# Side-chain swaps in a minibinder against a cellobiose-specific IIB component

The target is the PTS system cellobiose-specific IIB component from Bacillota.

Target sequence: MVRIIVCCSQGMSSSALMQKMRSYITNAGVDAEVKAATTSQIMSAEMDFDIVMLGPQIRFEKKKLQAAFPDKVIEVIPMQSYGRLDGEGVVKFGLRLLEEKKG

Starting binder sequence: SSEIKELLKKALELVKNGDEKAVKVFKKVLKLVIREDSEDDVGEAIFIVEFLEVWRDKLREYKNGDEDAKEDYEENQRDLISKLEQFLKEQ

Predicted starting complex, target first:
Amino acid sequence: MVRIIVCCSQGMSSSALMQKMRSYITNAGVDAEVKAATTSQIMSAEMDFDIVMLGPQIRFEKKKLQAAFPDKVIEVIPMQSYGRLDGEGVVKFGLRLLEEKKG
Amino acid sequence: SSEIKELLKKALELVKNGDEKAVKVFKKVLKLVIREDSEDDVGEAIFIVEFLEVWRDKLREYKNGDEDAKEDYEENQRDLISKLEQFLKEQ
Repeated sequence: MVRIIVCCSQGMSSSALMQKMRSYITNAGVDAEVKAATTSQIMSAEMDFDIVMLGPQIRFEKKKLQAAFPDKVIEVIPMQSYGRLDGEGVVKFGLRLLEEKKG
Repeated sequence: SSEIKELLKKALELVKNGDEKAVKVFKKVLKLVIREDSEDDVGEAIFIVEFLEVWRDKLREYKNGDEDAKEDYEENQRDLISKLEQFLKEQ
């Protein structure tokens, strides 16, 4: 089970993107789950995750999170994918990053 | 769409000048984009409103004397300007 955290600013776009990501996961039979969390929750909570995907509007959080979790994948969702609510593209991007880390 | 372009140029200038009025001006853009019924543009405009709100929060942190916020604000502002310029080009 791949555990994806989406870390974005609060709003309709983040909820809509996650809904599209979950729909793709279900329809394609991907063994993954998507949860929302703030940077504070990630930093202070004992969360089980493989990858954090940051909204581009909070790109400035990547360095802090990567320093705290040097062996996890921390990456910014491409601007175009986020704005177009490309849930499939975002899930595929995250999975590719995790596969590249193993290789 | 001529009105959309004019408001976008105004919002872009306000962002460049660190003026929070950019948020209100761009919300007018969103209103017009919804009226002109482009589904792709509506989604992008909603995202830009949310981006502007984050930018406004970082701007306020910087203005309140948090010097550590300066680099974050400048990075965020550059990304926002780039996105606004792309959106304007697509109009």

All structures and binding effects described here come from computation, not measurement.

## Trial 1: Asp72→Phe and Glu75→Gln

The starting binder is the first reference, the best design so far. On its helix 4, Asp72 rests against target Phe60, while Glu75 touches target Arg59 and hydrogen-bonds to the Phe60 backbone.

With these swaps, the binder is predicted to bind far more loosely. No reliable bound arrangement emerges, so contacts cannot explain the loss.

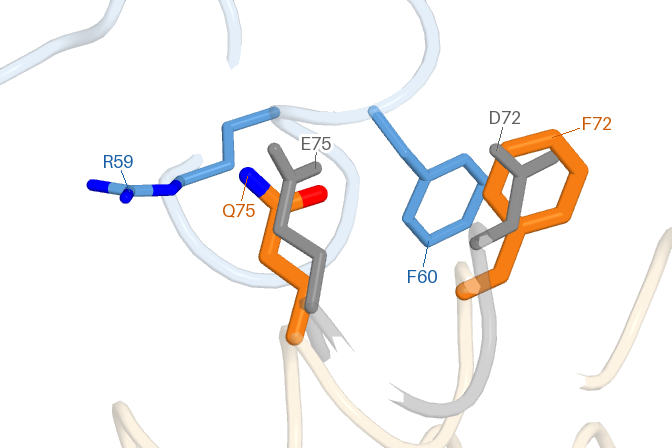
Asp72→Phe and Glu75→Gln near target Arg59 and Phe60, with old side chains gray, new ones orange and target residues blue. Only one of the repeated predictions is pictured each time, with dashes for its possible hydrogen bonds; some don't hold up in repeat predictions, and the text doesn't count them.

## Trial 2: Gly43→Ser and Glu50→Asp

On binder helix 3, Gly43 grazes target Gly83. Binder Glu50 lies against target Gly11 and Ser13, hydrogen-bonding to Ser13 and the Met12–Ser13 backbone.

The variant's complex is modelled as tighter than the reference. Ser43 hydrogen-bonds to the target's Gly83 backbone and meets Leu85, while Asp50 keeps the Gly11 contact and a Ser13 bond but loses the backbone bonds. The added hydroxyl may anchor the helix, though neither swap is isolated. Both enter the reference.

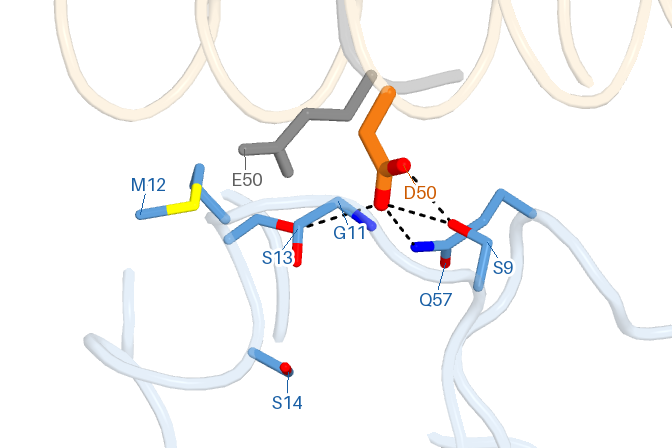
Glu50→Asp beside target Gly11, Met12 and Ser13.

## Trial 3: Asp72→Glu and Asn76→Val

Both binder residues touch target Phe60 from helix 4, and Asn76 also hydrogen-bonds to the backbone of target Gln57.

Carrying these swaps, the binder is expected to bind much like the reference, which stays unchanged. Glu72 and Val76 both still meet Phe60. Valine cannot make the hydrogen bond, suggesting that this bond is dispensable or its loss offset.

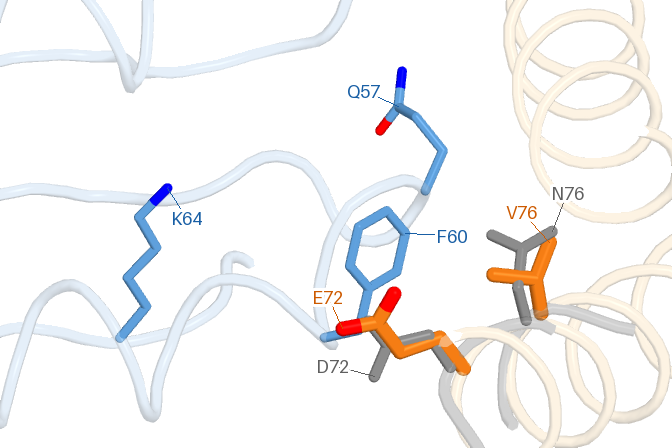
Asp72→Glu and Asn76→Val near target Gln57, Phe60 and Lys64.

## Trial 4: Val54→Glu and Lys58→Tyr

On binder helix 3, Val54 nestles against target Gln57, Ile58 and Phe60. Binder Lys58 touches Phe60 and lies near the similarly charged target Lys64.

The pair is computed to lower affinity sharply. The variant cannot be placed on the target with confidence. Burying a carboxylate in valine's place is one plausible cost.

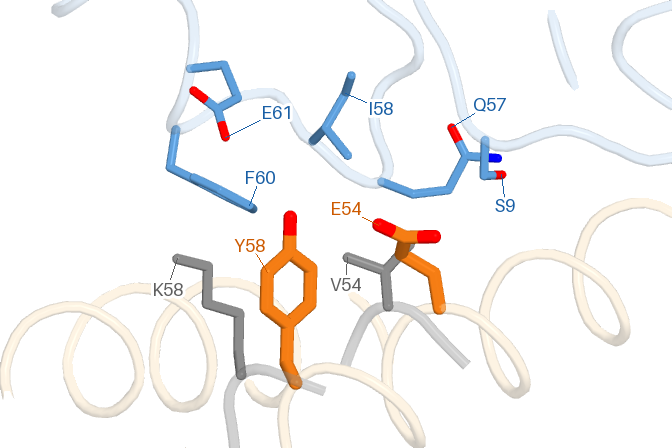
Val54→Glu and Lys58→Tyr near target Gln57, Ile58 and Phe60.

## Trial 5: Glu44→Asp and Phe51→Met

On binder helix 3, Glu44 contacts target Gly83, and Phe51 lies against target Gln57 and Met79.

This binder is predicted to hold the target much more loosely. Asp44 makes a backbone hydrogen bond with Gly83, and both it and binder Asp40 form salt bridges with target Arg84. However, Met51 scarcely reaches its partners, and contacts with target Gly11, Ile58 and Met79 disappear elsewhere. Poorer packing probably outweighs the new charge pairs.

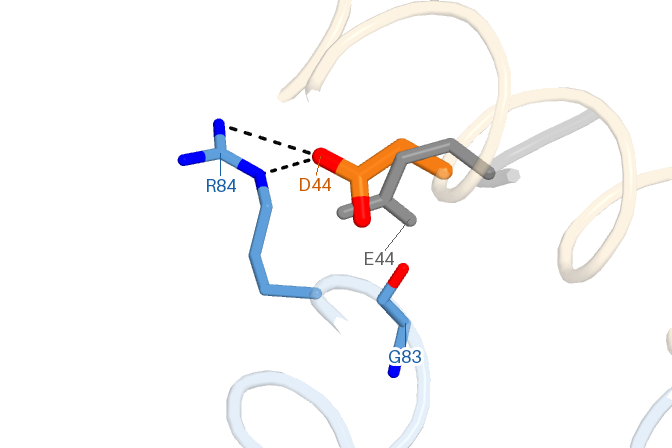
Glu44→Asp beside target Gly83 and Arg84.

## Trial 6: Glu75→Ser and Asn76→Asp

In the reference, Glu75 forms a salt bridge with target Arg59, and Asn76 engages the target's Gln57 backbone and Phe60.

The resulting complex is modelled as far weaker than the reference. Its geometry is uncertain, but serine is short and uncharged, so losing the Arg59 pairing may contribute.

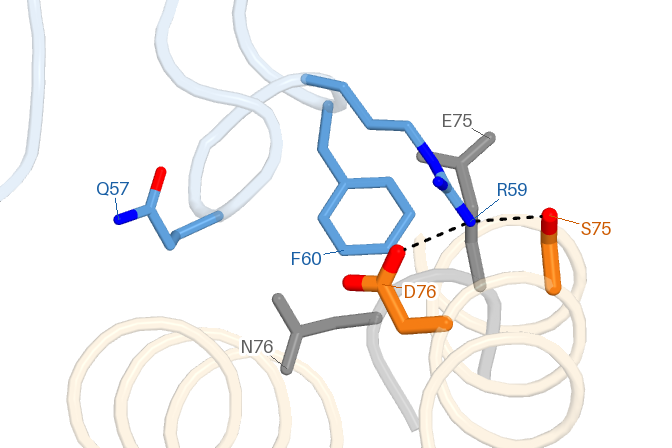
Glu75→Ser and Asn76→Asp near target Gln57, Arg59 and Phe60.

## Trial 7: Lys58→Ile and Asp72→Asn

Binder Lys58 and Asp72 reach target Phe60 from helices 3 and 4, with the lysine close to target Lys64.

Carrying both swaps, the binder is expected to bind worse than the reference. Ile58 and Asn72 still touch Phe60, and a possible repulsion is gone, so the contacts do not explain the decline.

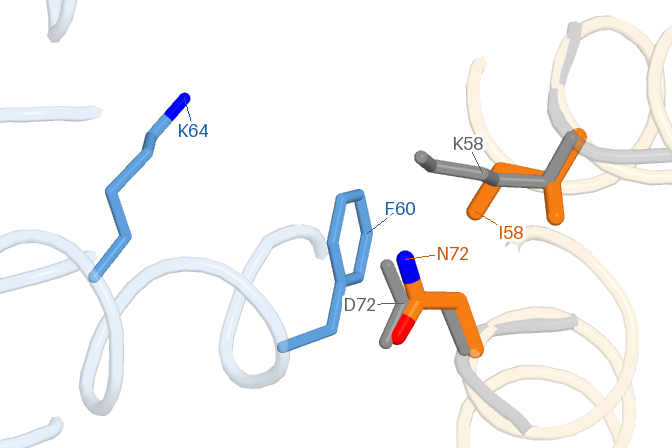
Lys58→Ile and Asp72→Asn near target Phe60 and Lys64.

## Trial 8: Phe47→Leu and Lys83→Tyr

Phe47, on binder helix 3, covers target Pro56, Met79, Tyr82 and Gly83. Lys83, on binder helix 4, leans on target Met79.

The pair is computed to enhance affinity. Leu47 keeps Pro56 and Tyr82, Tyr83 meets Met79, and binder Phe51 now reaches Pro56, although binder Asp50 leaves target Gly11. Together, a smaller side chain and a new ring may fit this nonpolar patch better. Both swaps join the reference.

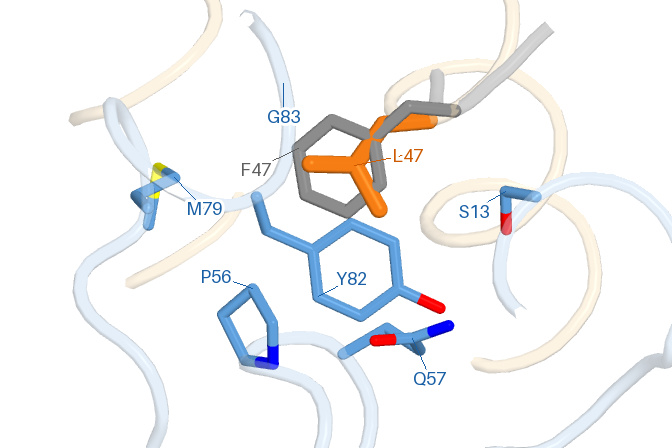
Phe47→Leu among target Pro56, Met79, Tyr82 and Gly83.

## Trial 9: Asp72→Gln and Glu75→Met

Both binder residues contact target Phe60, and Glu75 also pairs with target Arg59.

The altered binder is predicted to bind more loosely. Gln72 and Met75 preserve the packing, but the Arg59 salt bridge vanishes, as does one between binder Glu71 and target Lys63. Packing alone apparently does not replace charge pairing here.

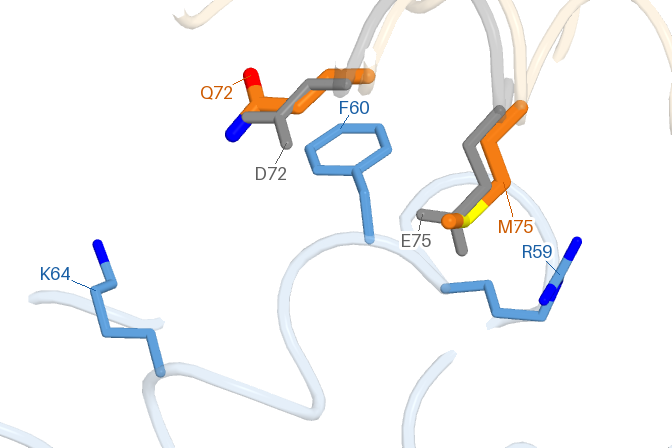
Asp72→Gln and Glu75→Met near target Arg59, Phe60 and Lys64.

## Trial 10: Phe51→Met and Asp72→Gln

Binder Phe51 sits against target Pro56 and Gln57, and binder Asp72 against target Phe60.

This complex is modelled as less tight than the reference. Gln72 keeps Phe60, while Met51 trades Pro56 for target Met79. Despite some new contacts elsewhere, binder Val54 leaves target Gln57 and Ile58, and binder Glu75 loses its salt bridge. The ring at position 51 may help seat its neighbours.

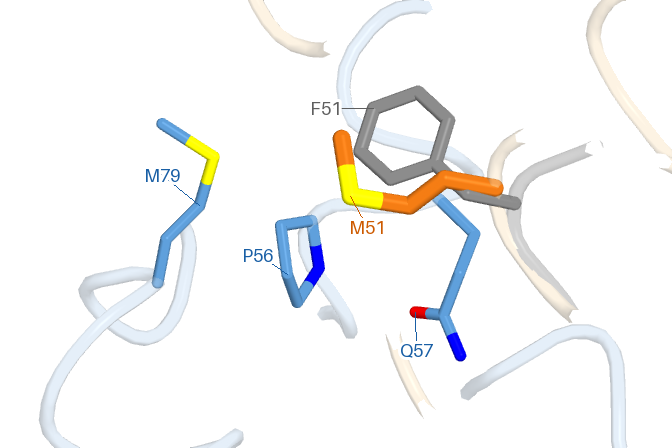
Phe51→Met beside target Pro56, Gln57 and Met79.

## Trial 11: Asp72→Gln and Gln86→Met

On binder helix 4, Asp72 contacts target Phe60, while Gln86 only brushes target Gln80.

Carrying this pair, the binder is expected to bind about as well as the reference, which is retained. Gln72 keeps Phe60, Met86 settles against Gln80, and binder Asp79 reaches target Met79. Binder Glu71 loses its bridge to target Lys63, so gains and losses may cancel.

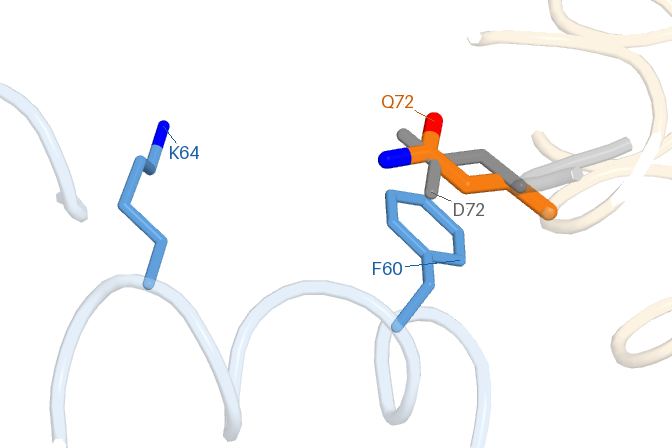
Asp72→Gln near target Phe60 and Lys64.

## Trial 12: Asp72→Leu and Glu75→Arg

These two binder acids border target Phe60, with Glu75 bridging to target Arg59.

The swaps are computed to lower affinity greatly. No dependable pose results, though an arginine facing Arg59 would plausibly turn attraction into repulsion.

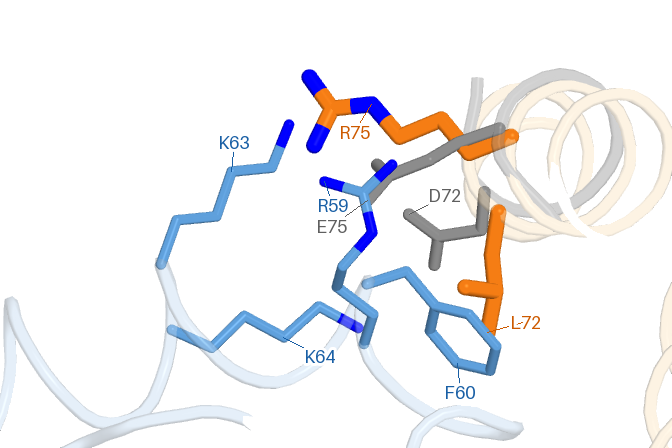
Asp72→Leu and Glu75→Arg, overlaid on the reference pose, near target Arg59, Phe60, Lys63 and Lys64.

## Trial 13: Asp40→Gln and Tyr83→Leu

Asp40, on binder helix 3, forms a salt bridge with target Arg84. Binder Tyr83 rests on target Met79.

With these changes, the binder is predicted to bind far more loosely. Leu83 still meets Met79, but Gln40 hardly reaches Arg84. Binder Glu44 also loses its own Arg84 bridge and its backbone bond to target Gly83. Disruption of this polar network is a likely contributor.

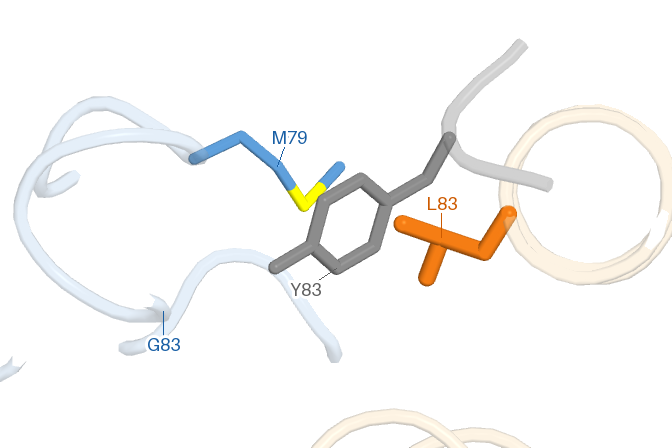
Tyr83→Leu beside target Met79 and Gly83.

## Trial 14: Asp40→Glu and Lys58→Ile

Far apart on binder helix 3, Asp40 pairs with target Arg84 and Lys58 touches target Phe60.

The variant's complex is modelled as weaker than the reference. Glu40 and Ile58 keep these interactions, but binder Glu44 loses its backbone bond to target Gly83. The longer acid may displace the helix. Ile58 also accompanies the decline in trial 7, so either swap could be responsible.

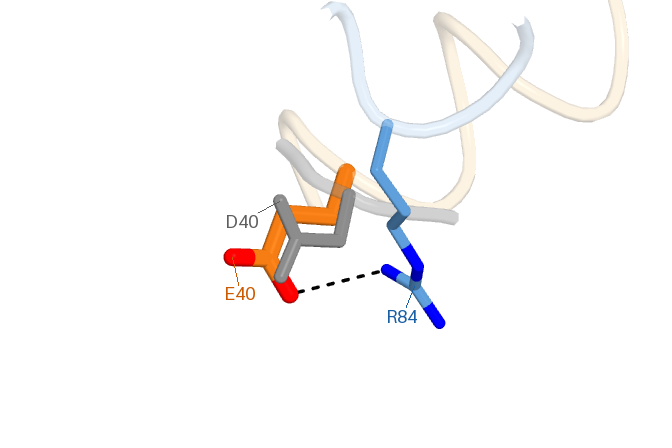
Asp40→Glu beside target Arg84.

## Trial 15: Phe51→Tyr and Asp79→Glu

Binder Phe51 contacts target Pro56 and Gln57. Asp79, on binder helix 4, forms a salt bridge with target Arg59.

Carrying these swaps, the binder is expected to bind much worse than the reference. Tyr51 adds a hydrogen bond to the Pro56 backbone and touches target Met79. Glu79 merely lies against Arg59, and binder Glu75 loses its bridge too. Slightly larger side chains may spoil the geometry of these charge pairs.

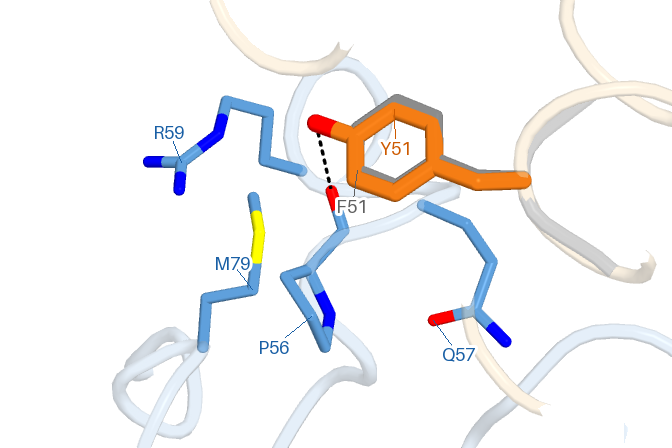
Phe51→Tyr among target Pro56, Gln57, Arg59 and Met79.

## Trial 16: Asp40→Trp and Ser43→Asn

Binder Asp40 pairs with target Arg84, while binder Ser43 bonds to the target's Gly83 backbone and touches Leu85.

The combination is computed to lower affinity. Trp40 finds no lasting contact, and Asn43 keeps only Leu85. Binder Glu44 also loses its bonds to Gly83 and Arg84, suggesting that this region suits short polar side chains.

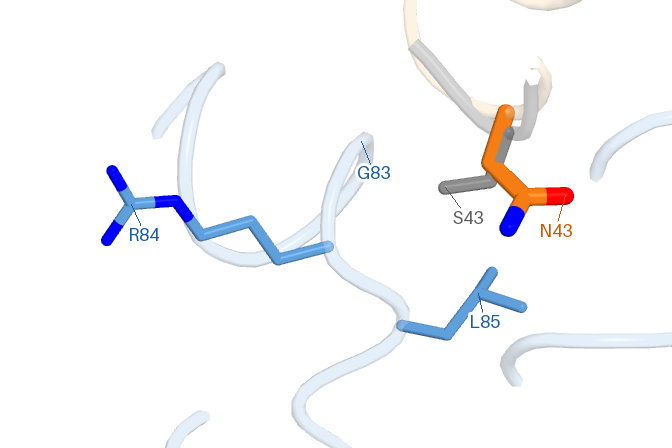
Ser43→Asn beside target Gly83, Arg84 and Leu85.

## Trial 17: Ser43→Gly and Asp72→Tyr

Binder Ser43 engages target Gly83 and Leu85, and binder Asp72 touches target Phe60.

This binder is predicted to hold the target much more loosely. Tyr72 keeps Phe60, but Gly43 only skims Gly83. Binder Leu47 shifts from target Pro56 to Met79, and binder Glu90 loses its bridge to target Arg84. The missing hydroxyl and the bulky ring may each unsettle the helices.

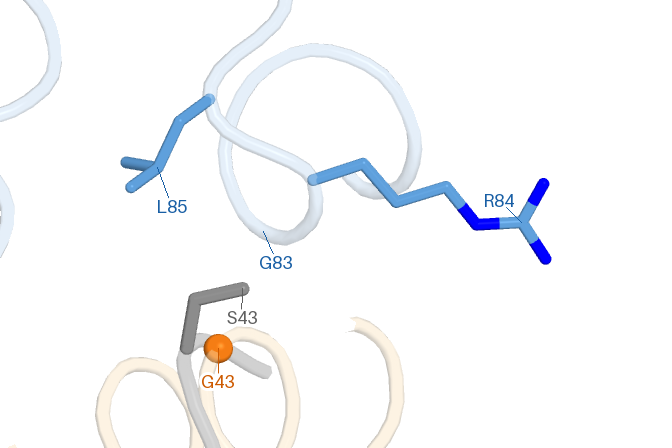
Ser43→Gly beside target Gly83, Arg84 and Leu85.

## Trial 18: Glu75→Arg and Glu90→Tyr

On binder helix 4, Glu75 and Glu90 form salt bridges with target Arg59 and Arg84, respectively.

The complex is modelled as less tight than the reference. Arg75 brings positive charge against Arg59, Tyr90 makes no persistent contact, and binder Glu71 loses its bridge to target Lys63. Lost charge complementarity is the likely reason.

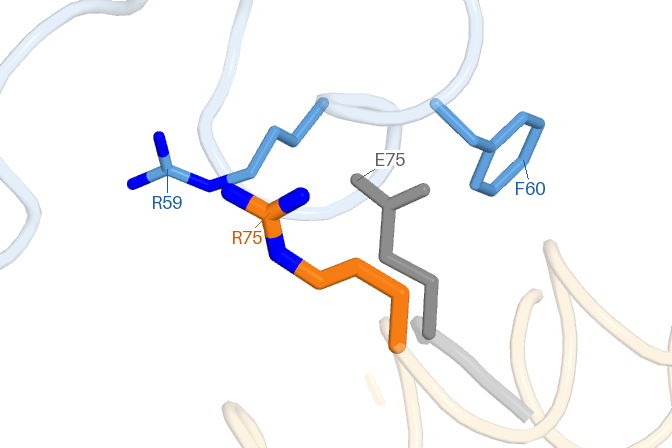
Glu75→Arg near target Arg59 and Phe60.

## Trial 19: Phe51→Trp and Tyr83→Gln

Binder Phe51 lies on target Pro56 and Gln57, and binder Tyr83 on target Met79.

Carrying both swaps, the binder is expected to bind far worse than the reference. The new residues keep those partners, and Trp51 adds Met79. However, binder Ser43 loses its hydrogen bond, and binder Glu44 and Val54 lose packing against target Arg84 and Gln57, respectively. The larger ring may push helix 3 out of place.

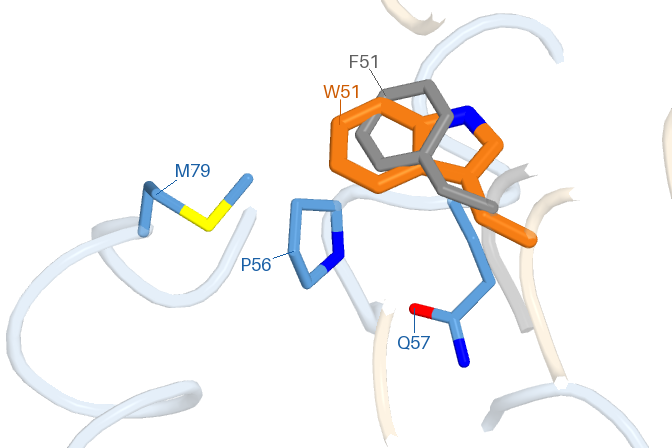
Phe51→Trp beside target Pro56, Gln57 and Met79.

## The resulting design

The best design overall comes from trial 8 and carries Gly43→Ser, Phe47→Leu, Glu50→Asp and Lys83→Tyr. It is predicted to bind better than the starting binder, and its interface is modelled with confidence.

Final binder sequence: SSEIKELLKKALELVKNGDEKAVKVFKKVLKLVIREDSEDDVSEAILIVDFLEVWRDKLREYKNGDEDAKEDYEENQRDLISYLEQFLKEQ

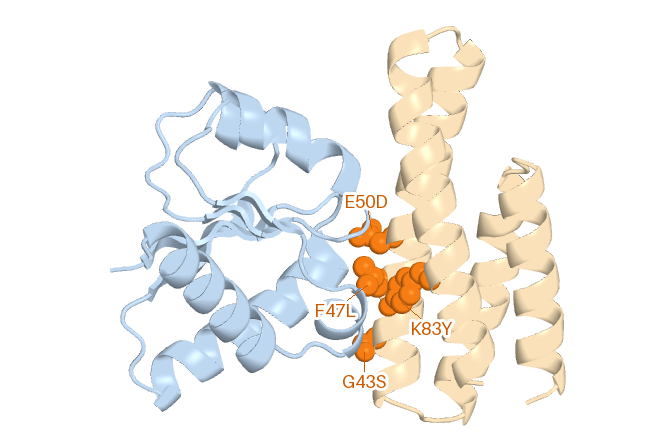
The whole final complex, with the target pale blue, the binder pale orange and side chains that differ from the start as orange spheres.

## What the target wants from a binder

Because every trial pairs two swaps, preferences at single positions are inferences. The predictions favor a closely fitted nonpolar centre: binder Leu47, Phe51 and Val54 across target Tyr82, Pro56, Gln57, Ile58 and Phe60, with binder Tyr83 on target Met79. Variants with methionine, tyrosine or tryptophan at position 51, or glutamate at 54, all fare worse.

Around this centre, the predictions favor acids facing the target's basic residues. Binder Asp40, Glu44 and Glu90 pair with target Arg84, binder Glu75 and Asp79 with target Arg59, and binder Glu71 with target Lys63. Short polar side chains supply hydrogen bonds, from binder Ser43 to the target's Gly83 backbone and from binder Asp50 to target Ser13.

Beside target Phe60, the predictions favor keeping binder Lys58 and a polar residue at 72, while binder positions 76 and 86 appear to allow some latitude. They disfavor large nonpolar or aromatic residues at 72, removal of the acids at 40 and 75, and added bulk that gains a local contact at the expense of surrounding salt bridges and hydrogen bonds.